# Side-chain substitutions in a minibinder against a Clostridium DUF5050 protein

The target was a DUF5050 domain-containing protein from Clostridium, possibly a single domain of it.

Target sequence: MKVDGTQKQKLSNFSVNSFVPYSGQILAFNSSDNNNLYSIDLKDLSTKRLEVMNGEDMKIFNGTIYFINVTNNRHLSKMTVDLATPKVSFNDFSDYEVNE

Starting minibinder: ERSYLIFEDENGEIIEFDLGNNKAVLDEENDRYYIVDKNGKVVYDFEIKSKFSFEDIKKAEEKEQ

Backbone model:
């Protein structure tokens, strides 16, 4: 079904600085909430704050998510997200700062 | 089972995602994602705005080794 199988709904109070499709959802740094990490469940459009952090410029490469960890001196970082727990873990590349 | 998420990016552009069998295909040379449906048709594409490149990722990972 075109429109009936297609529900277009704008999320209020949800702007993103960056996002990636991930495991049937979308992961995003939500500019409307201090760039905290959120997931958007594409089946019911529910959103969930996964982690209090300040991230920018999220990208996926080889199944791993990379971003700028603004909270920690803008180090390039990678993170692992387990949506079922949920759990977010990230590691900074200690010698790699991404400056403006 | 087909639903679309619509949200607005920081530039006011409307972004739509098909909730079905969509997947992201990376174009490293152009820093761009293509969102493709189950048939391989591109239904959306966007430029990755980032202050680091995929080459920077590769260098960081290699150095950590």
């Amino acid at each position: 079904m075109k429109v009936d199988g297609t529900q277009k709904q704008k999320l209020s109070n949800f702007s993103v600085n960056s996002f990636v499709p991930y495991s049937g959802q979308i992961l995003a740094f939500n500019s409307s909430d201090n760039n905290n990490l959120y997931s958007i469940d594409l089946k019911d459009l529910s959103t969930k704050r996964l982690e209090v952090m300040n991230g920018e410029d999220m990208k996926i490469f080889n199944g791993t998510i990379y971003f700028i960890n603004v909270t920690n001196n803008r180090h390039l970082s990678k993170m692992t997200v387990d949506l079922a727990t949920p759990k977010v873990s990230f590691n900074d590349f200690s010698d790699y700062e991404v400056n403006e | 089972e087909r639903s679309y998420l619509i949200f607005e990016d920081e530039n006011g552009e409307i972004i739509e995602f098909d909730l079905g069998n969509n997947k992201a295909v990376l174009d490293e040379e152009n820093d761009r994602y293509y969102i493709v449906d189950k048939n391989g048709k591109v239904v959306y594409d966007f430029e990755i705005k980032s202050k680091f490149s995929f080459e920077d990722i590769k260098k960081a990972e290699e150095k950590e080794q």

All structures and outcomes described here came from computational prediction, and none was measured in a laboratory.

## Step 1. Positions 3, 28 and 50

Per the model, S3Y + E28L + S50D probably lowered affinity for the target. In the starting design, S3 on the first strand had grazed target Q7, while the loop residues E28 and S50 had rested on target F61 and on target D57 and K59, respectively. An aspartate beside D57 may have been repelled, but the variant had no reliable binding arrangement to inspect. The starting design remained the current lead.

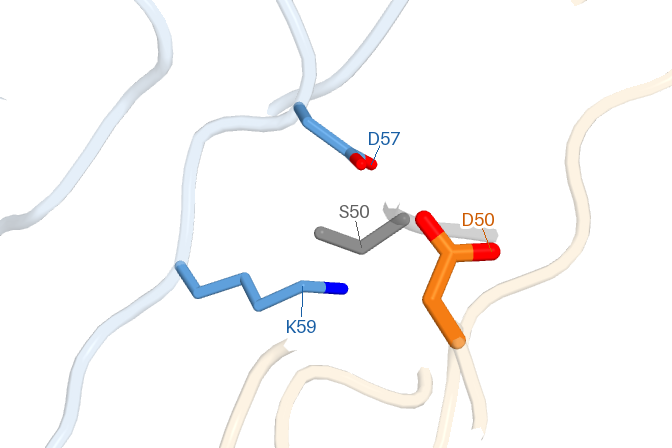
S50D beside target D57 and K59, with the old side chain gray, the new one orange and target residues blue. Throughout, dashed lines are the polar contacts of just the one model drawn; only those that persist from model to model count as bonds in the text.

## Step 2. Positions 50, 53 and 60

The model suggested that S50K + S53W + A60Y left affinity lower than before. Binder S50 and S53 had lain near target K59, and the helical A60 had sat against target F93 and Y96. Replacing small side chains with large ones could have crowded the interface, although the variant could not be placed with enough certainty to tell. It was set aside.

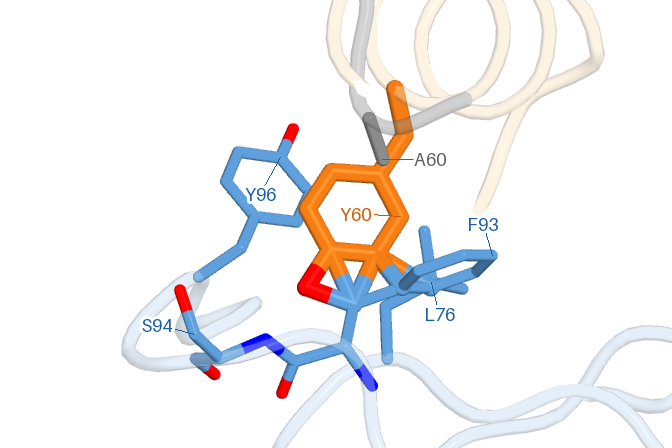
A60Y with target L76, F93, S94 and Y96.

## Step 3. Positions 52, 53 and 60

The sequence containing F52L + S53G + A60V was predicted to bind more loosely. Binder F52 had reached from its loop into a largely hydrophobic pocket lined by target Y66, F67, I68, L76 and V98. Leucine may have filled it less well, but glycine also made the loop more flexible, and valine suits a helix less than alanine does. No dependable pose emerged, and none of the substitutions was kept.

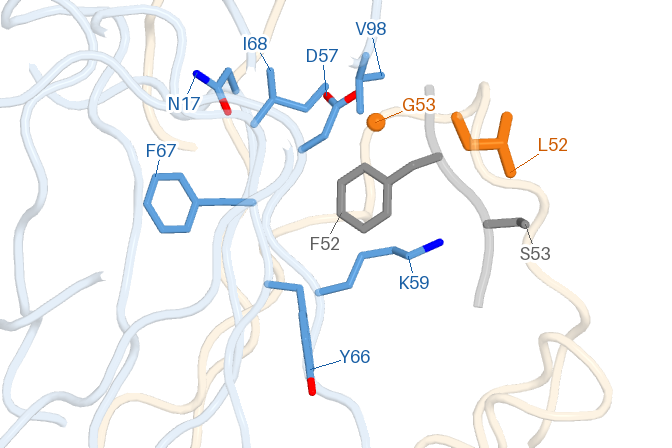
F52L + S53G laid onto the earlier design's pose, with target D57, K59, Y66, F67, I68 and V98.

## Step 4. Position 49

K49N was worth a look because it did not appreciably move predicted binding. Both lysine and asparagine at this loop position merely brushed target D57, so the positive charge apparently contributed little. The current lead kept K49.

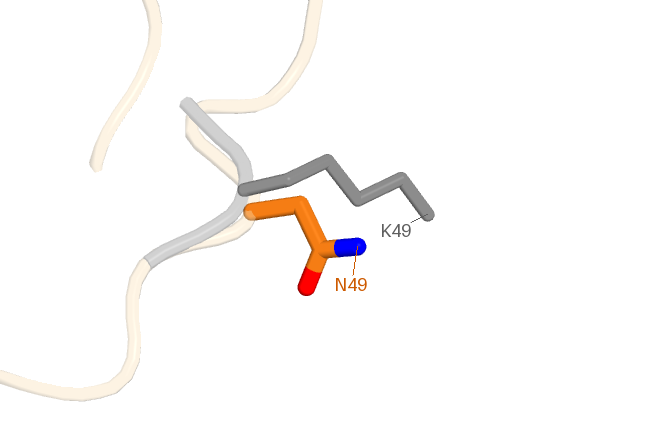
K49N, with no target residue close enough to be drawn.

## Step 5. Position 48

According to the model, I48Y probably did little to alter affinity. The binder's loop isoleucine had leaned on target K59, whereas tyrosine lay against target S18 and F19 and hydrogen-bonded to the F19 backbone. One set of contacts seemed to have been traded for another of similar value, and the substitution was not adopted.

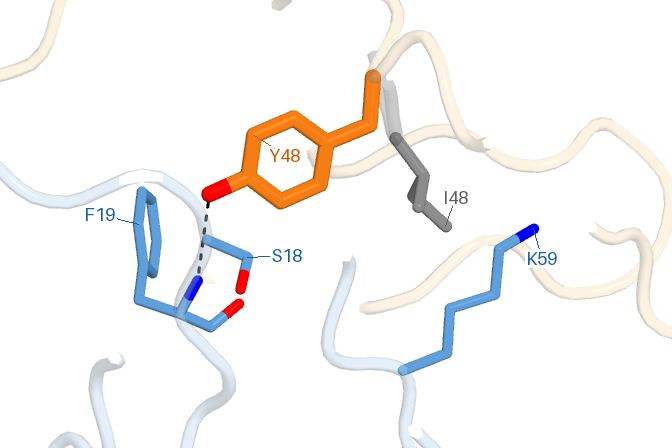
I48Y with target S18, F19 and K59.

## Step 6. Position 54

The model suggested that F54L left affinity much higher than before. At the start of the binder's helix, phenylalanine had touched target K59 and F61, while leucine touched only F61. The binder shifted: its I6 formed backbone hydrogen bonds with target F14 and V16, and its L19 reached target I40. The smaller side chain may have let the binder settle where its first strand could pair with the target's. This variant became the current lead.

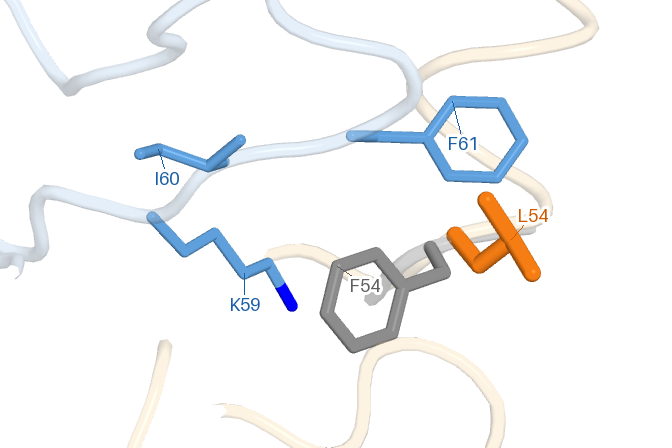
F54L with target K59, I60 and F61.

## Step 7. Positions 24, 48 and 52

The sequence containing A24V + I48M + F52Y was predicted to bind much more tightly. On the third strand, A24 had only skimmed target F19, and in the shifted pose I48 had no stable partner. Valine and methionine both packed against F19, with methionine also meeting target S18.

Binder Y52 stayed in the pocket, against target I68, L76 and V98, and hydrogen-bonded to the backbone of target D57, Y66 and F67. Tyrosine's hydroxyl can satisfy backbone groups that a plain phenyl ring cannot. Either this or the added cover over F19 could have helped, and all three substitutions entered the current lead together.

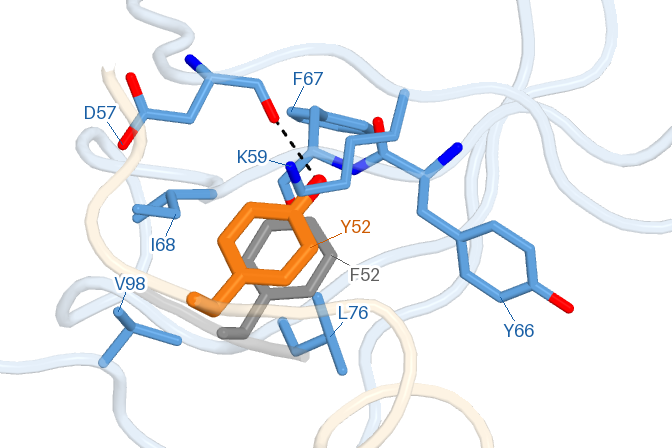
F52Y with target D57, K59, Y66, F67, I68, L76 and V98.

## Step 8. Positions 1, 29 and 52

E1I + E29D + Y52W deserved a look because it left predicted binding about level. Binder positions 1 and 29 were peripheral before and after. Tryptophan occupied the pocket and packed against target Y66, though it lacked tyrosine's hydrogen bonds to the Y66 and F67 backbone. Its broader ring may have made up the difference. The current lead retained Y52.

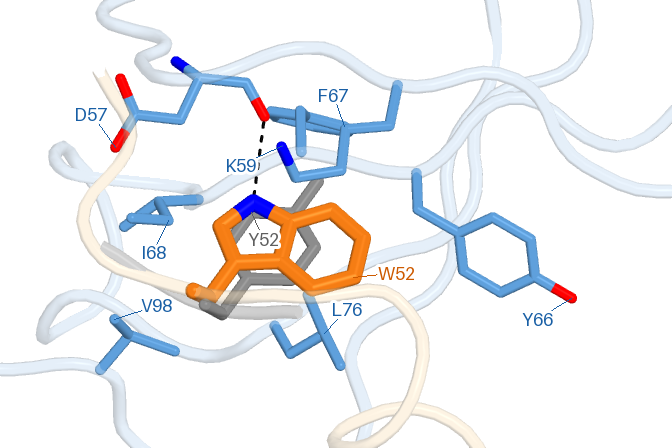
Y52W with target D57, K59, Y66, F67, I68, L76 and V98.

## Step 9. Positions 1, 2 and 61

Per the model, E1K + R2G + E61D probably had little effect on affinity. The binder's first two residues made at most glancing contact in either version. In the helix, aspartate preserved glutamate's hydrogen bond to target Y66 and salt bridge to target K78, but no longer rested on target F93. The carboxylate thus seemed to matter more than the side chain's length. Nothing was carried forward.

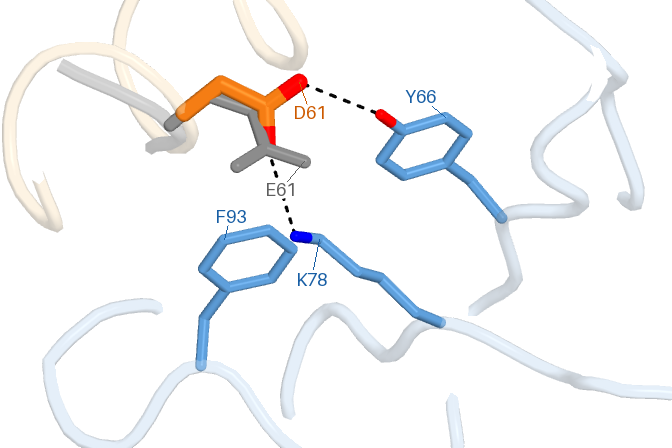
E61D with target Y66, K78 and F93.

## Step 10. Positions 3, 51 and 56

The model suggested that S3N + K51R + D56F left affinity far lower. In the binder's loop, arginine kept lysine's salt bridge to target E56 and added another to target D57. In the helix, phenylalanine gave up aspartate's hydrogen bond to target Y96 for packing on L76, Y96 and V98. However, the binder moved, N3 ended up near target Q7, and binder Y4 lost its backbone pairing with target F14. The local gains apparently did not offset the displaced strand, and the variant was dropped.

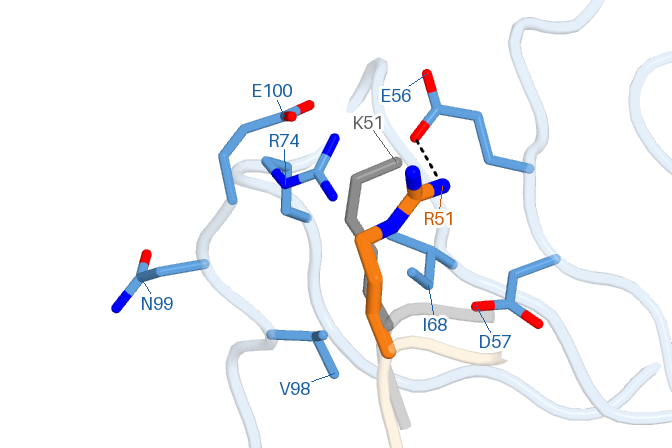
K51R with target E56, D57, I68, R74 and E100.

## Step 11. Positions 28, 29 and 51

The sequence containing E28G + E29K + K51Y was predicted to bind much more loosely. Binder E28 had touched target I60 and hydrogen-bonded to the backbone of N62 and G63, whereas neither G28 nor K29 made lasting contact. Binder Y51 packed on target D57, I68 and E100 but could not form the salt bridge to E56. Losing these polar links may have contributed to the accompanying shift, which again separated binder Y4 from target F14. The current lead stood.

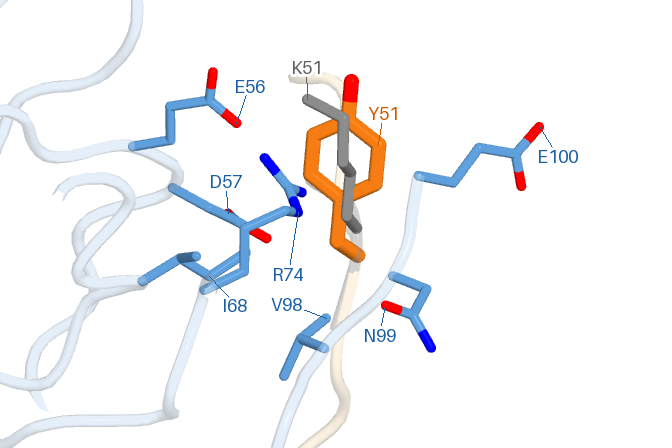
K51Y with target E56, D57, I68, R74 and E100.

## Step 12. Positions 5, 26 and 28

L5Y + L26F + E28W merited a look because it sharply impaired predicted binding. Binder L5 had nestled among target F14, V16, F19 and I40, while Y5 lay instead by L11, L42 and L45. Binder F26 left target P21, W28 abandoned the N62 and G63 backbone, and both met target K59. The rings may have been too bulky for the original arrangement, since the binder shifted and lost its strand pairing with F14. None was retained.

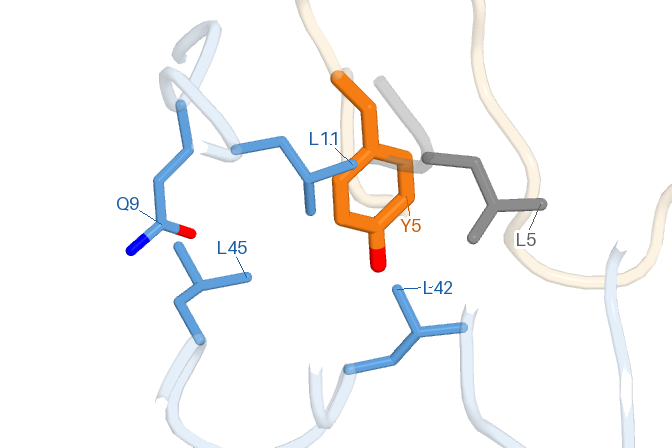
L5Y with the old binder laid onto the new pose, showing target Q9, L11, L42 and L45.

## Step 13. Position 50

According to the model, S50K probably lowered affinity a great deal. Binder S50 had rested on target D57 and hydrogen-bonded to target K59. Lysine touched both but lost the hydrogen bond and formed no salt bridge with D57. A long, positive side chain beside K59 plausibly brought crowding and repulsion. Made alone, this substitution also offered a possible explanation for step 2. The current lead kept serine.

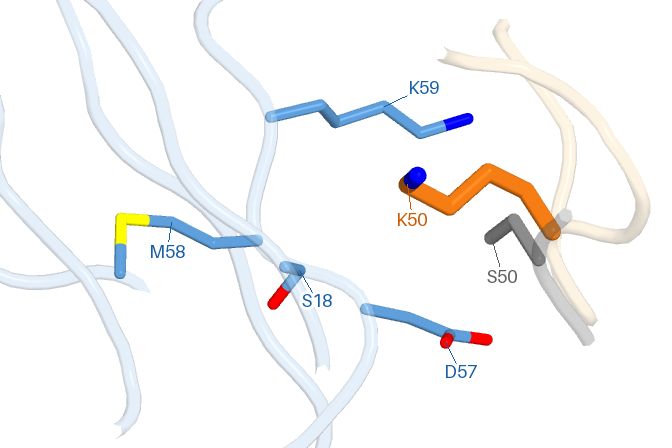
S50K with target S18, D57, M58 and K59.

## Step 14. Positions 2, 4 and 19

The model suggested that R2H + Y4F + L19Q left affinity far below that of the current lead. The binder's first strand slipped along the target: F4 paired with the backbone of Q7 and Q9 where Y4 had paired with F14, and the formerly peripheral position 2 also bonded to Q7. Binder L19 had covered the hydrophobic target residues I40 and L45, whereas polar Q19 bonded to the backbone of L42 and K43. Losing that cover may have encouraged the slip. The variant was discarded.

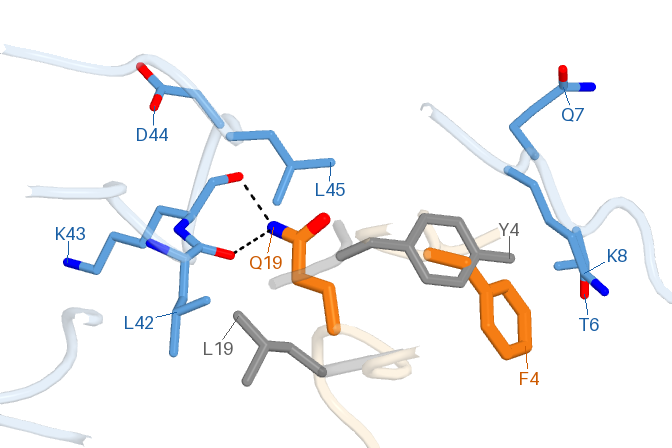
Y4F + L19Q with the old binder laid onto the new pose, showing target Q7, K8, L42, K43 and L45.

## Step 15. Positions 7, 29 and 52

The sequence containing F7A + E29D + Y52G was predicted to bind far more loosely. Alanine on the first strand scarcely reached target F19, which F7 had covered. Glycine kept a backbone hydrogen bond to target D57 but vacated the pocket that Y52 had filled. Because E29D had appeared without evident harm in step 8, the missing rings were the likelier cause. The current lead was unchanged.

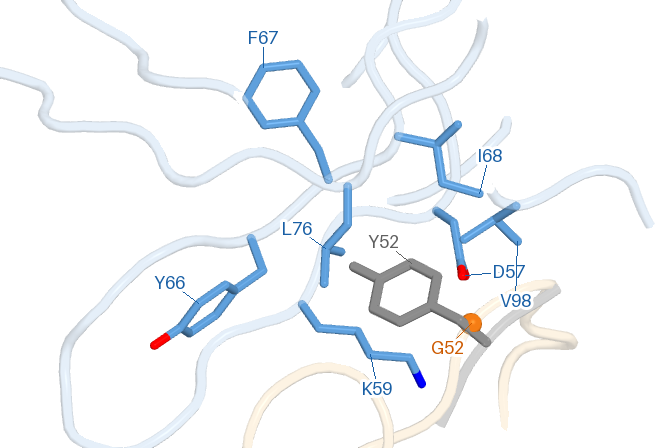
Y52G with target D57, K59, Y66, F67, I68, L76 and V98.

## Step 16. Positions 5, 33 and 61

L5I + Y33F + E61A was worth examining because it greatly weakened predicted binding. On the fourth strand, F33 still packed on target F19 but lacked tyrosine's hydrogen bond to its backbone. Binder A61 lost the polar links to target Y66 and K78 that aspartate had preserved. The pose changed, with binder I5 moving from the target's F14 and F19 toward L11, L42 and L45. Any of these changes could have been responsible, and none was kept.

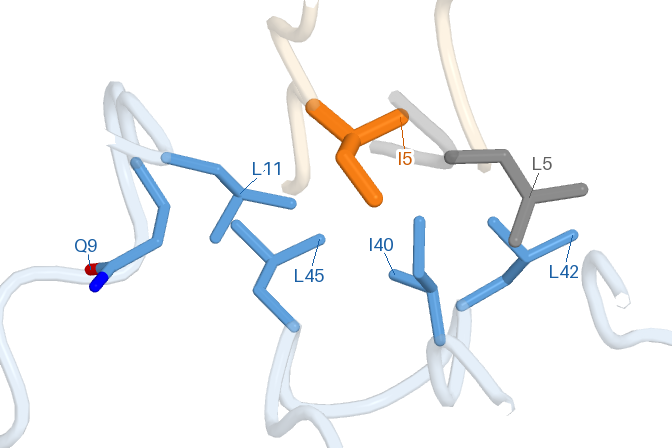
L5I with the old binder laid onto the new pose, showing target L11, I40, L42 and L45.

## Step 17. Positions 26, 28 and 57

Per the model, L26S + E28L + I57F probably reduced affinity substantially. Binder S26 largely let go of target P21, and L28 packed on target I60 and F61 without glutamate's hydrogen bonds. In the helix, F57 left target F61 for F67, I68 and L76, where it may have competed with binder Y52. Binder K51 also lost its salt bridge to target E56. The current lead stayed as it was.

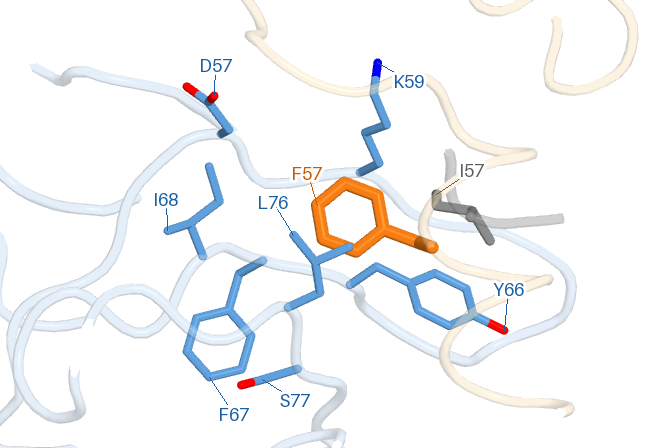
I57F with target K59, Y66, F67, I68 and L76.

## Step 18. Positions 3, 4 and 20

The model suggested that S3I + Y4F + G20A left affinity higher than before. Binder S3 had only brushed the target, but isoleucine packed against its F14, I40 and L45. Binder F4 kept the backbone pairing with F14 and, along with binder R2, gained pairing with target S12. The loop's A20, like glycine, hardly reached target L45. Filling the hydrophobic patch may have steadied the longer strand pairing, though no substitution was tested alone. The result also suggested that Y4F by itself had not caused the slip in step 14. This variant became the current lead.

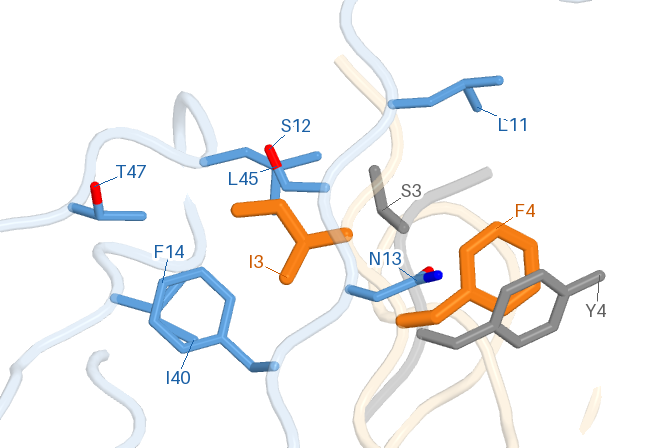
S3I + Y4F with target S12, N13, F14, I40 and L45.

## What the predictions favored

The best design overall carried S3I + Y4F + G20A + A24V + I48M + F52Y + F54L. It had a confidently modelled interface and was predicted to bind far better than the starting design.

Final minibinder: ERIFLIFEDENGEIIEFDLANNKVVLDEENDRYYIVDKNGKVVYDFEMKSKYSLEDIKKAEEKEQ

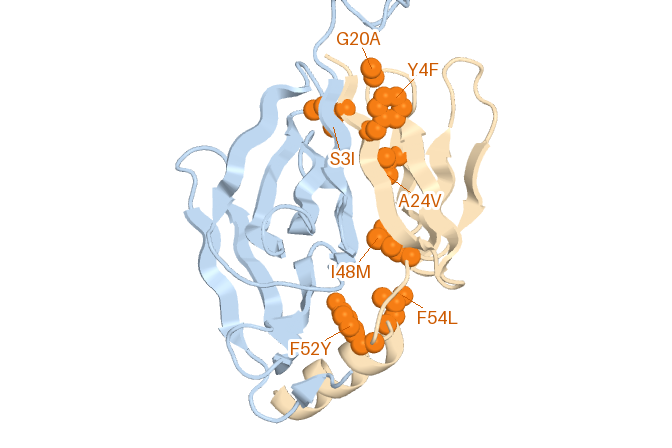
The final complex, with the target pale blue, the binder pale orange and side chains that differ from the start as orange spheres.

The predictions favored a first strand paired backbone to backbone with target K10, S12, F14 and V16. Hydrophobic binder residues at 3 and 19 covered the patch around target I40, while those at 5, 7, 24 and 48, together with Y33, surrounded target F19. The pocket at target I68, L76 and V98 suited a large aromatic residue at binder position 52, either tyrosine or tryptophan. At binder position 54, beside target F61, leucine was clearly preferred to phenylalanine.

The favored polar pattern was serine at binder position 50 beside target K59, lysine at 51 facing target E56, glutamate at 28 near the target's N62 and G63 backbone, and an acidic residue at 61 facing target Y66 and K78. Binder positions 1 and 49 appeared tolerant.

The clearest substitution to avoid was lysine at binder position 50. With less certainty, because these changes came in combinations, the predictions disfavored removing the rings at 7 and 52, placing polar residues at 19 or 26, and adding bulk at 5, 57 or 60. New local contacts never compensated for pulling the first strand away from target F14.